# Side-chain changes in a minibinder against a cold-shock protein

The target, a cold-shock protein from Bacteriovoracales: MFTGQVKFLDLEKGFGFIRPDEDMDDLFFHKSACEDGVPYDGDRVIFKISKRPKGLSAIHVKILTEDKE

The starting design, an 84-residue minibinder: NNHPFSPEISIVETILKILNAILATIIKSIADLHGLKEQAKAEGADPKIVRRIKAVFDILAESYDVLDKIVFILEEIEEELESQ

A model of the two together, with the target as the first chain:
Amino acid sequence: MFTGQVKFLDLEKGFGFIRPDEDMDDLFFHKSACEDGVPYDGDRVIFKISKRPKGLSAIHVKILTEDKE
Amino acid sequence: NNHPFSPEISIVETILKILNAILATIIKSIADLHGLKEQAKAEGADPKIVRRIKAVFDILAESYDVLDKIVFILEEIEEELESQ
């Protein structure tokens, strides 16, 4: 499981990018990979990474709150 | 992918490799265009330029959707051929 922040989501086109907290490149995600609703720009998220032939993508994306402990 | 001499599976795999390479490039271009658009806005560029960057972004996004649907169907075809 990884955490990060939504860089942007284009609702019309249905995809966006997440900036992971890890030191790695921004990750593509599609809105269909969101489990509990579609996040807004700047939302913190928890997700898994899928290795696909077209590159790395975020999957099982869930919106994360600051006081989740 | 247990059919090393099946021409139908070989053709589908070749097309999938090409399409996935194109999709990877589109994904990178979309991310770069978003960044370019935001930078142009922050620098006070002519709004016409910002709109043209957005137009290219939108066209690439539509191309992504179309190609991704083709990949999905080809993956289903490959699975069915491999199950025979």
């Amino acid at each position: 499981m990884f955490t990060g922040q939504v860089k942007f989501l284009d609702l019309e086109k249905g995809f966006g990018f997440i900036r992971p907290d890890e030191d790695m490149d921004d990750l593509f995600f599609h809105k269909s990979a969101c489990e509990d609703g579609v996040p807004y720009d700047g939302d913190r998220v928890i997700f898994k990474i899928s290795k696909r032939p077209k590159g790395l993508s975020a999957i099982h994306v869930k919106i994360l709150t600051e006081d989740k402990e | 992918n247990n059919h090393p001499f099946s021409p139908e599976i070989s053709i589908v795999e070749t097309i999938l490799k090409i399409l996935n390479a194109i999709l990877a490039t589109i994904i990178k271009s979309i991310a770069d265009l978003h960044g370019l658009k935001e930078q142009a806005k922050a620098e006070g560029a002519d709004p016409k330029i910002v709109r043209r960057i957005k137009a290219v972004f939108d066209i690439l996004a539509e191309s992504y959707d179309v190609l991704d649907k083709i990949v999905f169907i080809l993956e289903e075809i490959e699975e069915e051929l491999e199950s025979q």

The site centred on four aromatic residues in the target's strands, F8, F15, F17 and F28. Around them lay a largely charged rim, including K7, D10, E12, K13, D26 and the loop bearing R52, P53 and K54. The binder covered this surface with two helices and had a K54 of its own. All structures and binding outcomes described here were produced by computation, and none was measured.

## F57→A

Binder F57, in helix 2, rested against target F8 and F15. With alanine there, the variant underperformed the start in silico and had no reliable pose. Reducing the ring to a methyl group probably left too little to cover the aromatic patch.

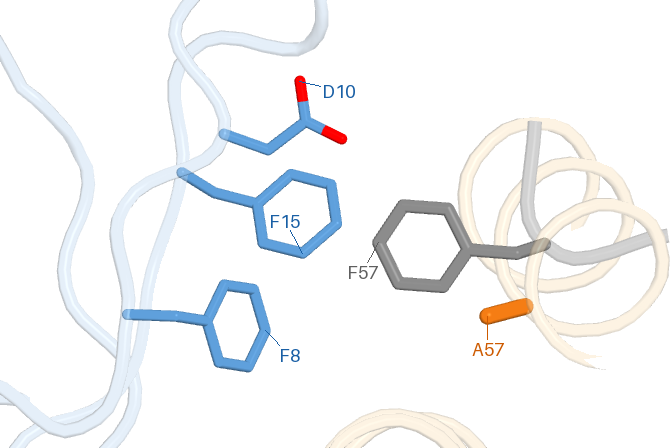
F57→A beside target F8, D10 and F15, with the old side chain in gray, the new one in orange and target residues in blue. The close-ups each come from a single predicted structure, whose polar contacts are dashed; the text goes by what most predictions agree on, which may be fewer bonds.

## I30→L

Binder I30, in helix 1, touched target F15. The leucine variant ran about level with the start in silico and was not kept. Leucine also met F15, suggesting that either isomer could supply this nonpolar contact.

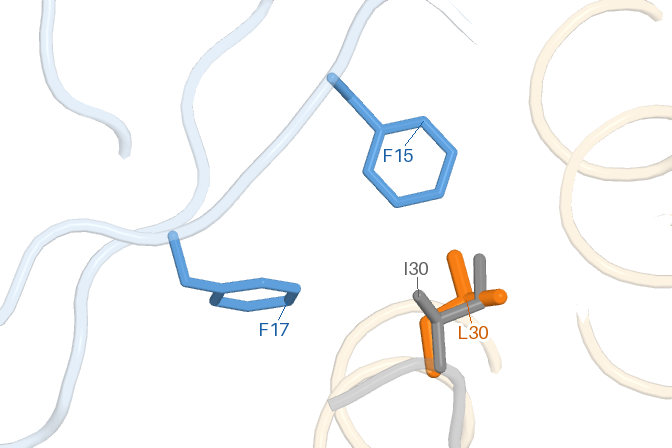
I30→L near target F15 and F17.

## N20→D + D58→R + D65→N

In helix 1, binder N20 lay against target P53 and K54. In helix 2, D58 touched target K13 near the like-charged D10, while binder D65 had no steady partner. The combination underperformed the start in silico. Its placement was uncertain, so no contact explained the loss.

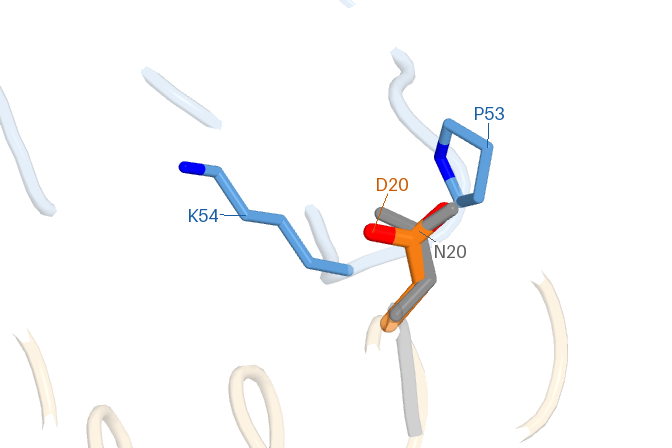
N20→D near target P53 and K54.

## F57→I + D58→N + D65→E

These changes all fell in helix 2, where F57 covered target F8 and F15, D58 met target K13, and D65 made no lasting contact. In silico, the variant underperformed the start. No dependable pose emerged, and the three effects could not be separated.

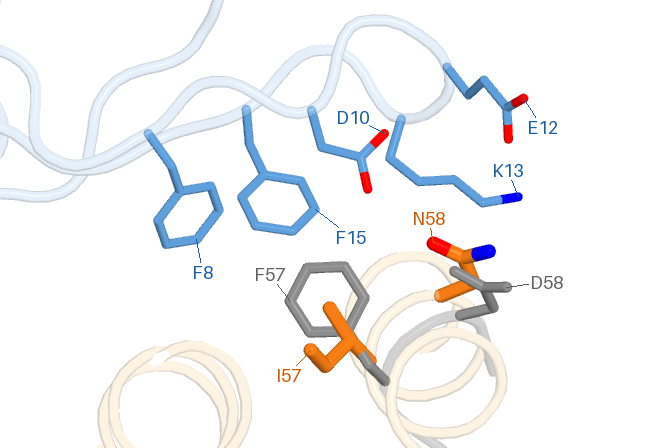
F57→I + D58→N with target F8, D10, E12, K13 and F15.

## I30→S + K54→E

Binder I30 sat on target F15, and binder K54, in helix 2, only grazed target D10. The pair underperformed the start in silico, with no well-defined pose. Serine offered less nonpolar surface and glutamate may have repelled D10, so either could have been responsible.

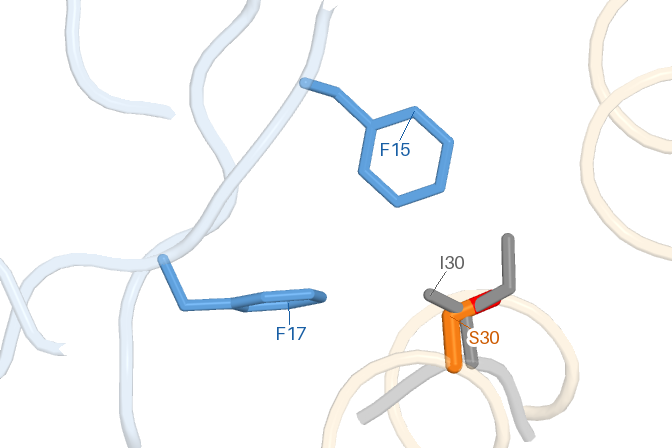
I30→S beside target F15 and F17.

## N20→S + E62→D + D68→P

Binder N20 touched target P53 and K54, while E62 and D68, in helix 2, formed salt bridges with target K13 and K54, respectively. This variant underperformed the start in silico and could not be placed reliably. Proline was a plausible cause, since it removed a charge and tends to break helices, but it was not tested alone.

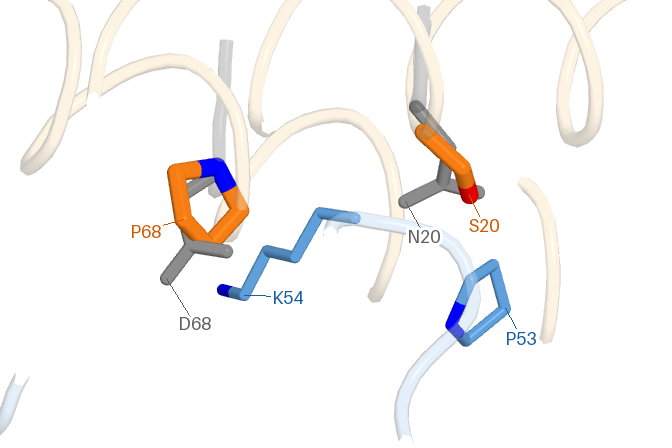
N20→S + D68→P near target P53 and K54, with the variant laid onto the earlier design's pose.

## A31→Y

Binder A31, in helix 1, presented its methyl group to target F17. Tyrosine outperformed the start in silico by a wide margin, and this variant became the best design so far.

Y31 lay against target K7, F17 and D26 and hydrogen-bonded to K7 and D26. Elsewhere, binder K54 gained a salt bridge with target D10, and binder N20 lost touch with target K54. Tyrosine probably suited this boundary because its ring could extend the aromatic packing while its hydroxyl reached the charged rim.

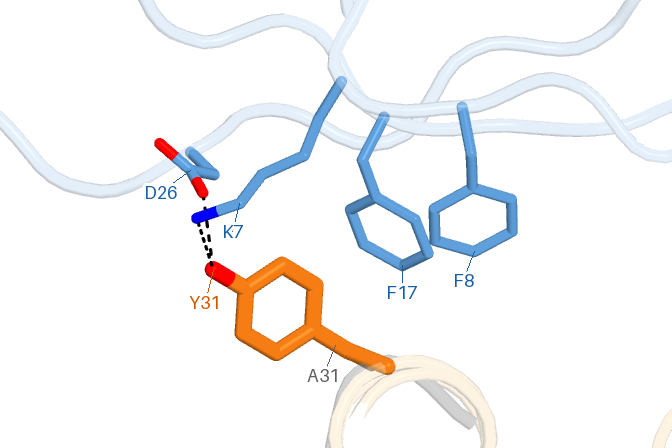
A31→Y among target K7, F8, F17 and D26.

## E62→R + E75→Q

Binder E62 and E75, both in helix 2, made salt bridges with target K13 and R52, respectively. The variant underperformed the best design so far in silico. R62 set a positive charge beside target K13, and Q75 had no steady partner. Binder D58 picked up a bridge to K13, but binder K54 lost its bridge to target D10. Poorer charge matching was the likely cost.

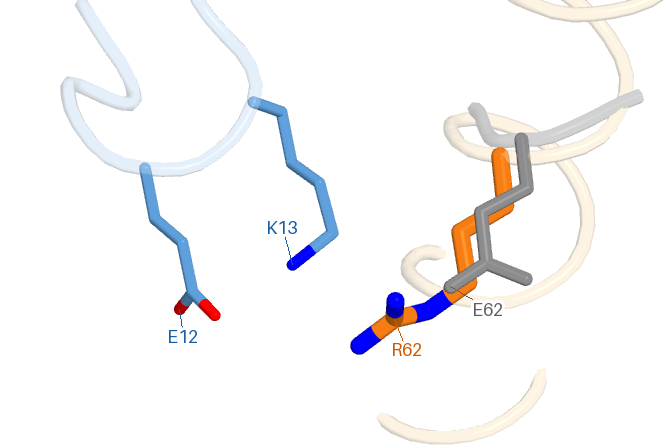
E62→R near target E12 and K13.

## I27→Y + D58→G + Y64→W

Binder I27, in helix 1, sat against target F17 and F28. In helix 2, D58 touched target K13, and Y64 met target F28 and K54, hydrogen-bonding to the latter. The variant underperformed the best design so far heavily in silico, and its pose was uncertain. The larger rings may have crowded the interface, or glycine may have loosened the helix.

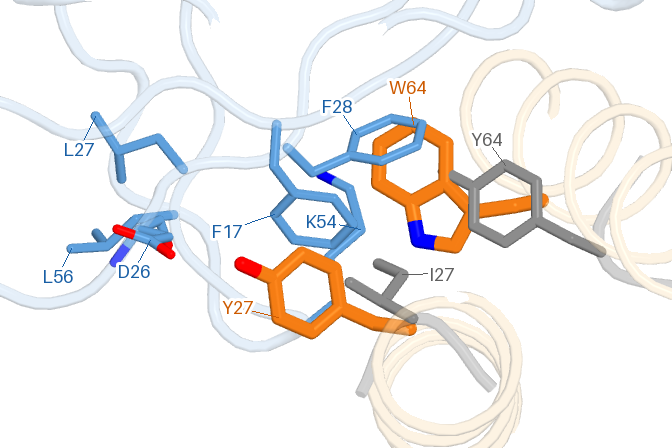
I27→Y + Y64→W with target F17, D26, L27, F28, K54 and L56.

## D68→E

Binder D68 paired with target K54. The glutamate variant roughly matched the best design so far in silico, and aspartate stayed. E68 preserved the salt bridge and added packing against the lysine, suggesting that charge mattered more here than length.

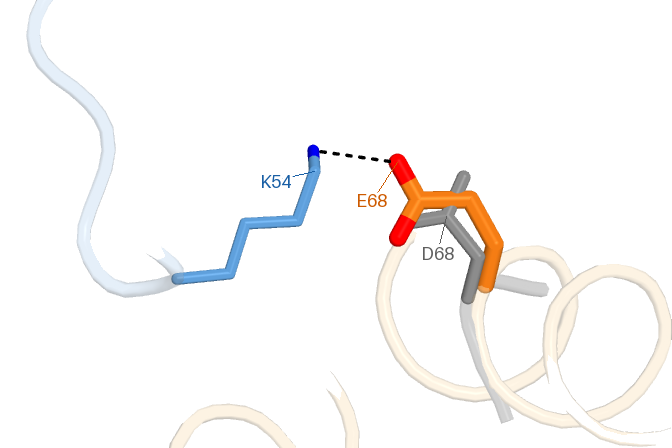
D68→E beside target K54.

## A24→Q + I30→T

In helix 1, binder A24 touched target K54, and binder I30 touched target F15. Together the changes outperformed the best design so far in silico, and both were carried forward alongside Y31. Q24 and T30 kept the same partners, while binder E62 added packing against target K13. Glutamine may have offered the target's loop more surface, but the contacts did not clearly explain the gain.

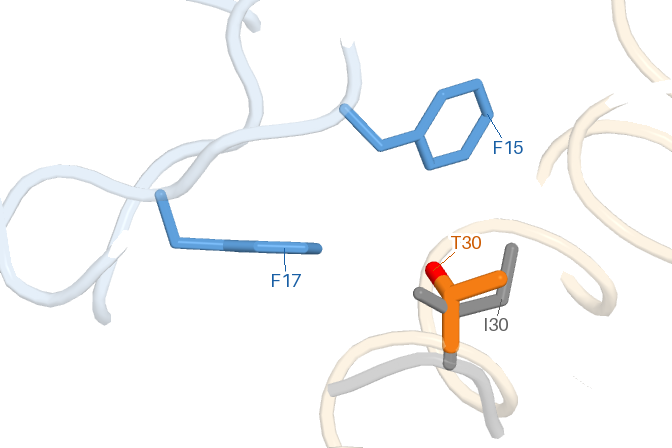
I30→T near target F15 and F17.

## T30→L + F57→I + E62→D

Binder T30 met target F15, binder F57 now touched target F8, D10 and F15, and binder E62 bridged to target K13. In silico, this variant outperformed the best design so far and took its place.

L30 and I57 both rested on target F15, and D62 retained the salt bridge, although binder Y64 lost a contact with F15. The two aliphatic side chains may have fitted well together around that ring. No single change could be credited: each new residue had appeared earlier in a level or poorer variant, so its value probably depended on the surrounding sequence.

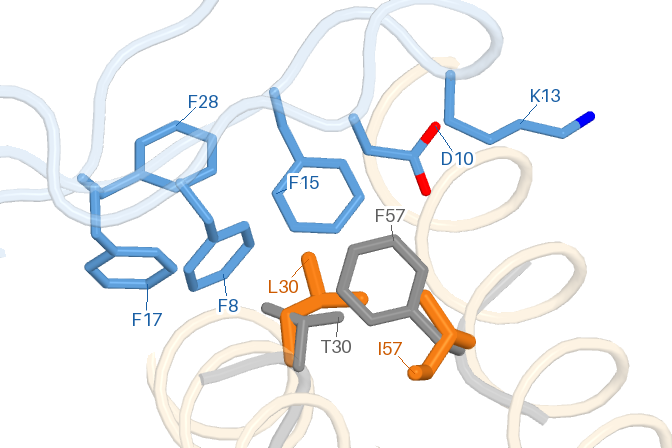
T30→L + F57→I with target F8, D10, K13, F15, F17 and F28.

## I27→L + D58→W

Binder I27 spanned target F17 and F28, while binder D58 touched target K13 close to the acidic D10 and E12. The pair underperformed the best design so far in silico by a large margin. W58 hydrogen-bonded to target D10 and lay against E12 and K13, but L27 no longer reached target F17, and binder K54 lost its salt bridge. Those losses may have outweighed any relief of charge repulsion.

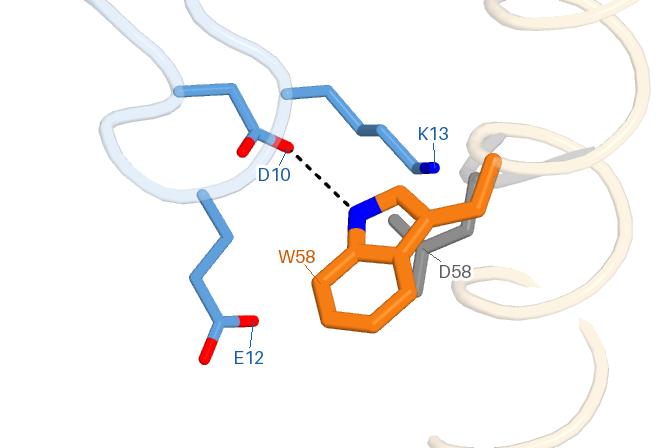
D58→W beside target D10, E12 and K13.

## L30→R

Binder L30 lay on target F15. With arginine, the variant greatly underperformed the best design so far in silico. R30 still touched F15, so the likely penalty was chemical: a long, charged side chain would be poorly solvated against the aromatic patch.

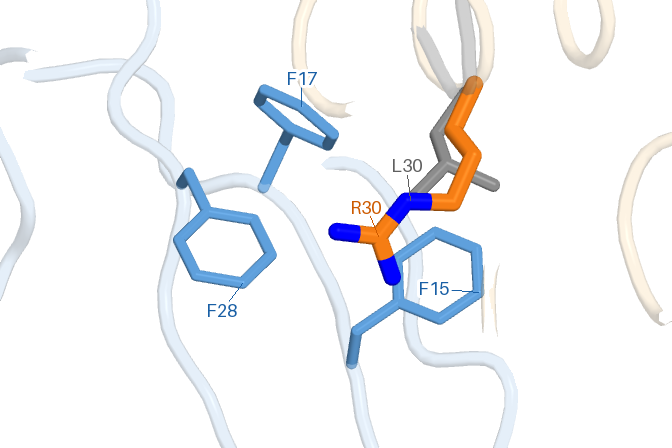
L30→R near target F15, F17 and F28.

## D62→R + D68→I

Binder D62 and D68 formed salt bridges with target K13 and K54, respectively. In silico, the variant sharply underperformed the best design so far. R62 had no steady partner, I68 only brushed target R52, and the binder shifted. Its L23 and Q24 left target K54 for P53 and L56, and its Y31 lost packing against target K7. The two acids had probably helped hold the helices in register.

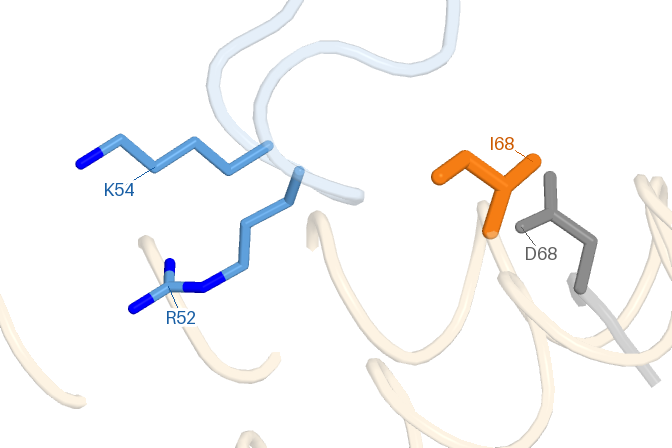
D68→I near target R52 and K54.

## N20→M

Binder N20 touched target P53. The methionine variant underperformed the best design so far in silico. M20 reached both P53 and K54 of the target, but binder Y64 lost its packing against that lysine. The new contact may have displaced a more useful one.

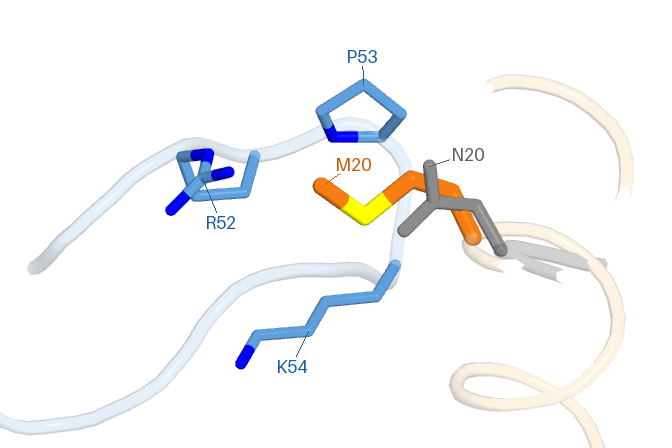
N20→M beside target R52, P53 and K54.

## A24→Q + I30→L + A31→Y + F57→I + E62→D

The best design overall came from the T30→L + F57→I + E62→D variant, which also carried Q24 and Y31. It far outperformed the start in silico, and its interface was predicted with confidence.

Its sequence: NNHPFSPEISIVETILKILNAILQTIIKSLYDLHGLKEQAKAEGADPKIVRRIKAVIDILADSYDVLDKIVFILEEIEEELESQ

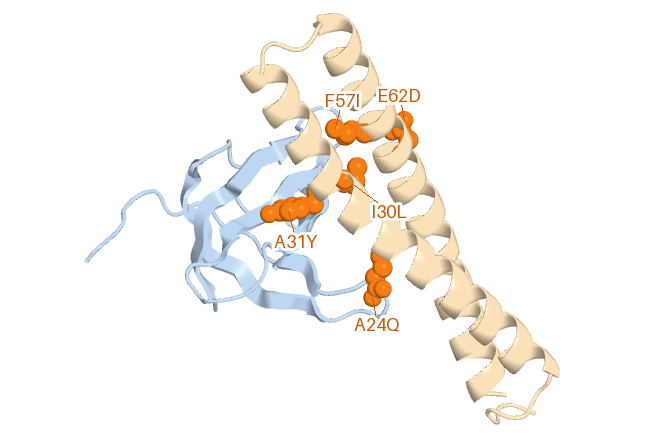
The whole final complex, with the target in pale blue, the binder in pale orange and side chains that differ from the start as orange spheres.

## What this target wants from a binder

The predictions favored a compact nonpolar centre: binder I27 across target F17 and F28, and binder L30, I57 and A61 around target F15, with binder H34 on target F8. Tyrosines linked this centre to the rim. Y31, the clearest single improvement, joined target F17 to K7 and D26, while binder Y64 joined target F28 to K54.

At the rim, the predictions favored complementary charges: acids of either length at binder positions 62 and 68, facing target K13 and K54, and a lysine at binder position 54, facing target D10. Binder N20, L23 and Q24 lined the target's P53–K54 loop.

The single changes predicted to weaken binding were arginine at binder position 30, alanine at 57 and methionine at 20. Combined changes also argued, less specifically, against removing or reversing the salt-bridging charges, replacing I27, and putting proline or glycine into helix 2. Bulkier side chains were disfavored where their new contacts came at the expense of existing ones.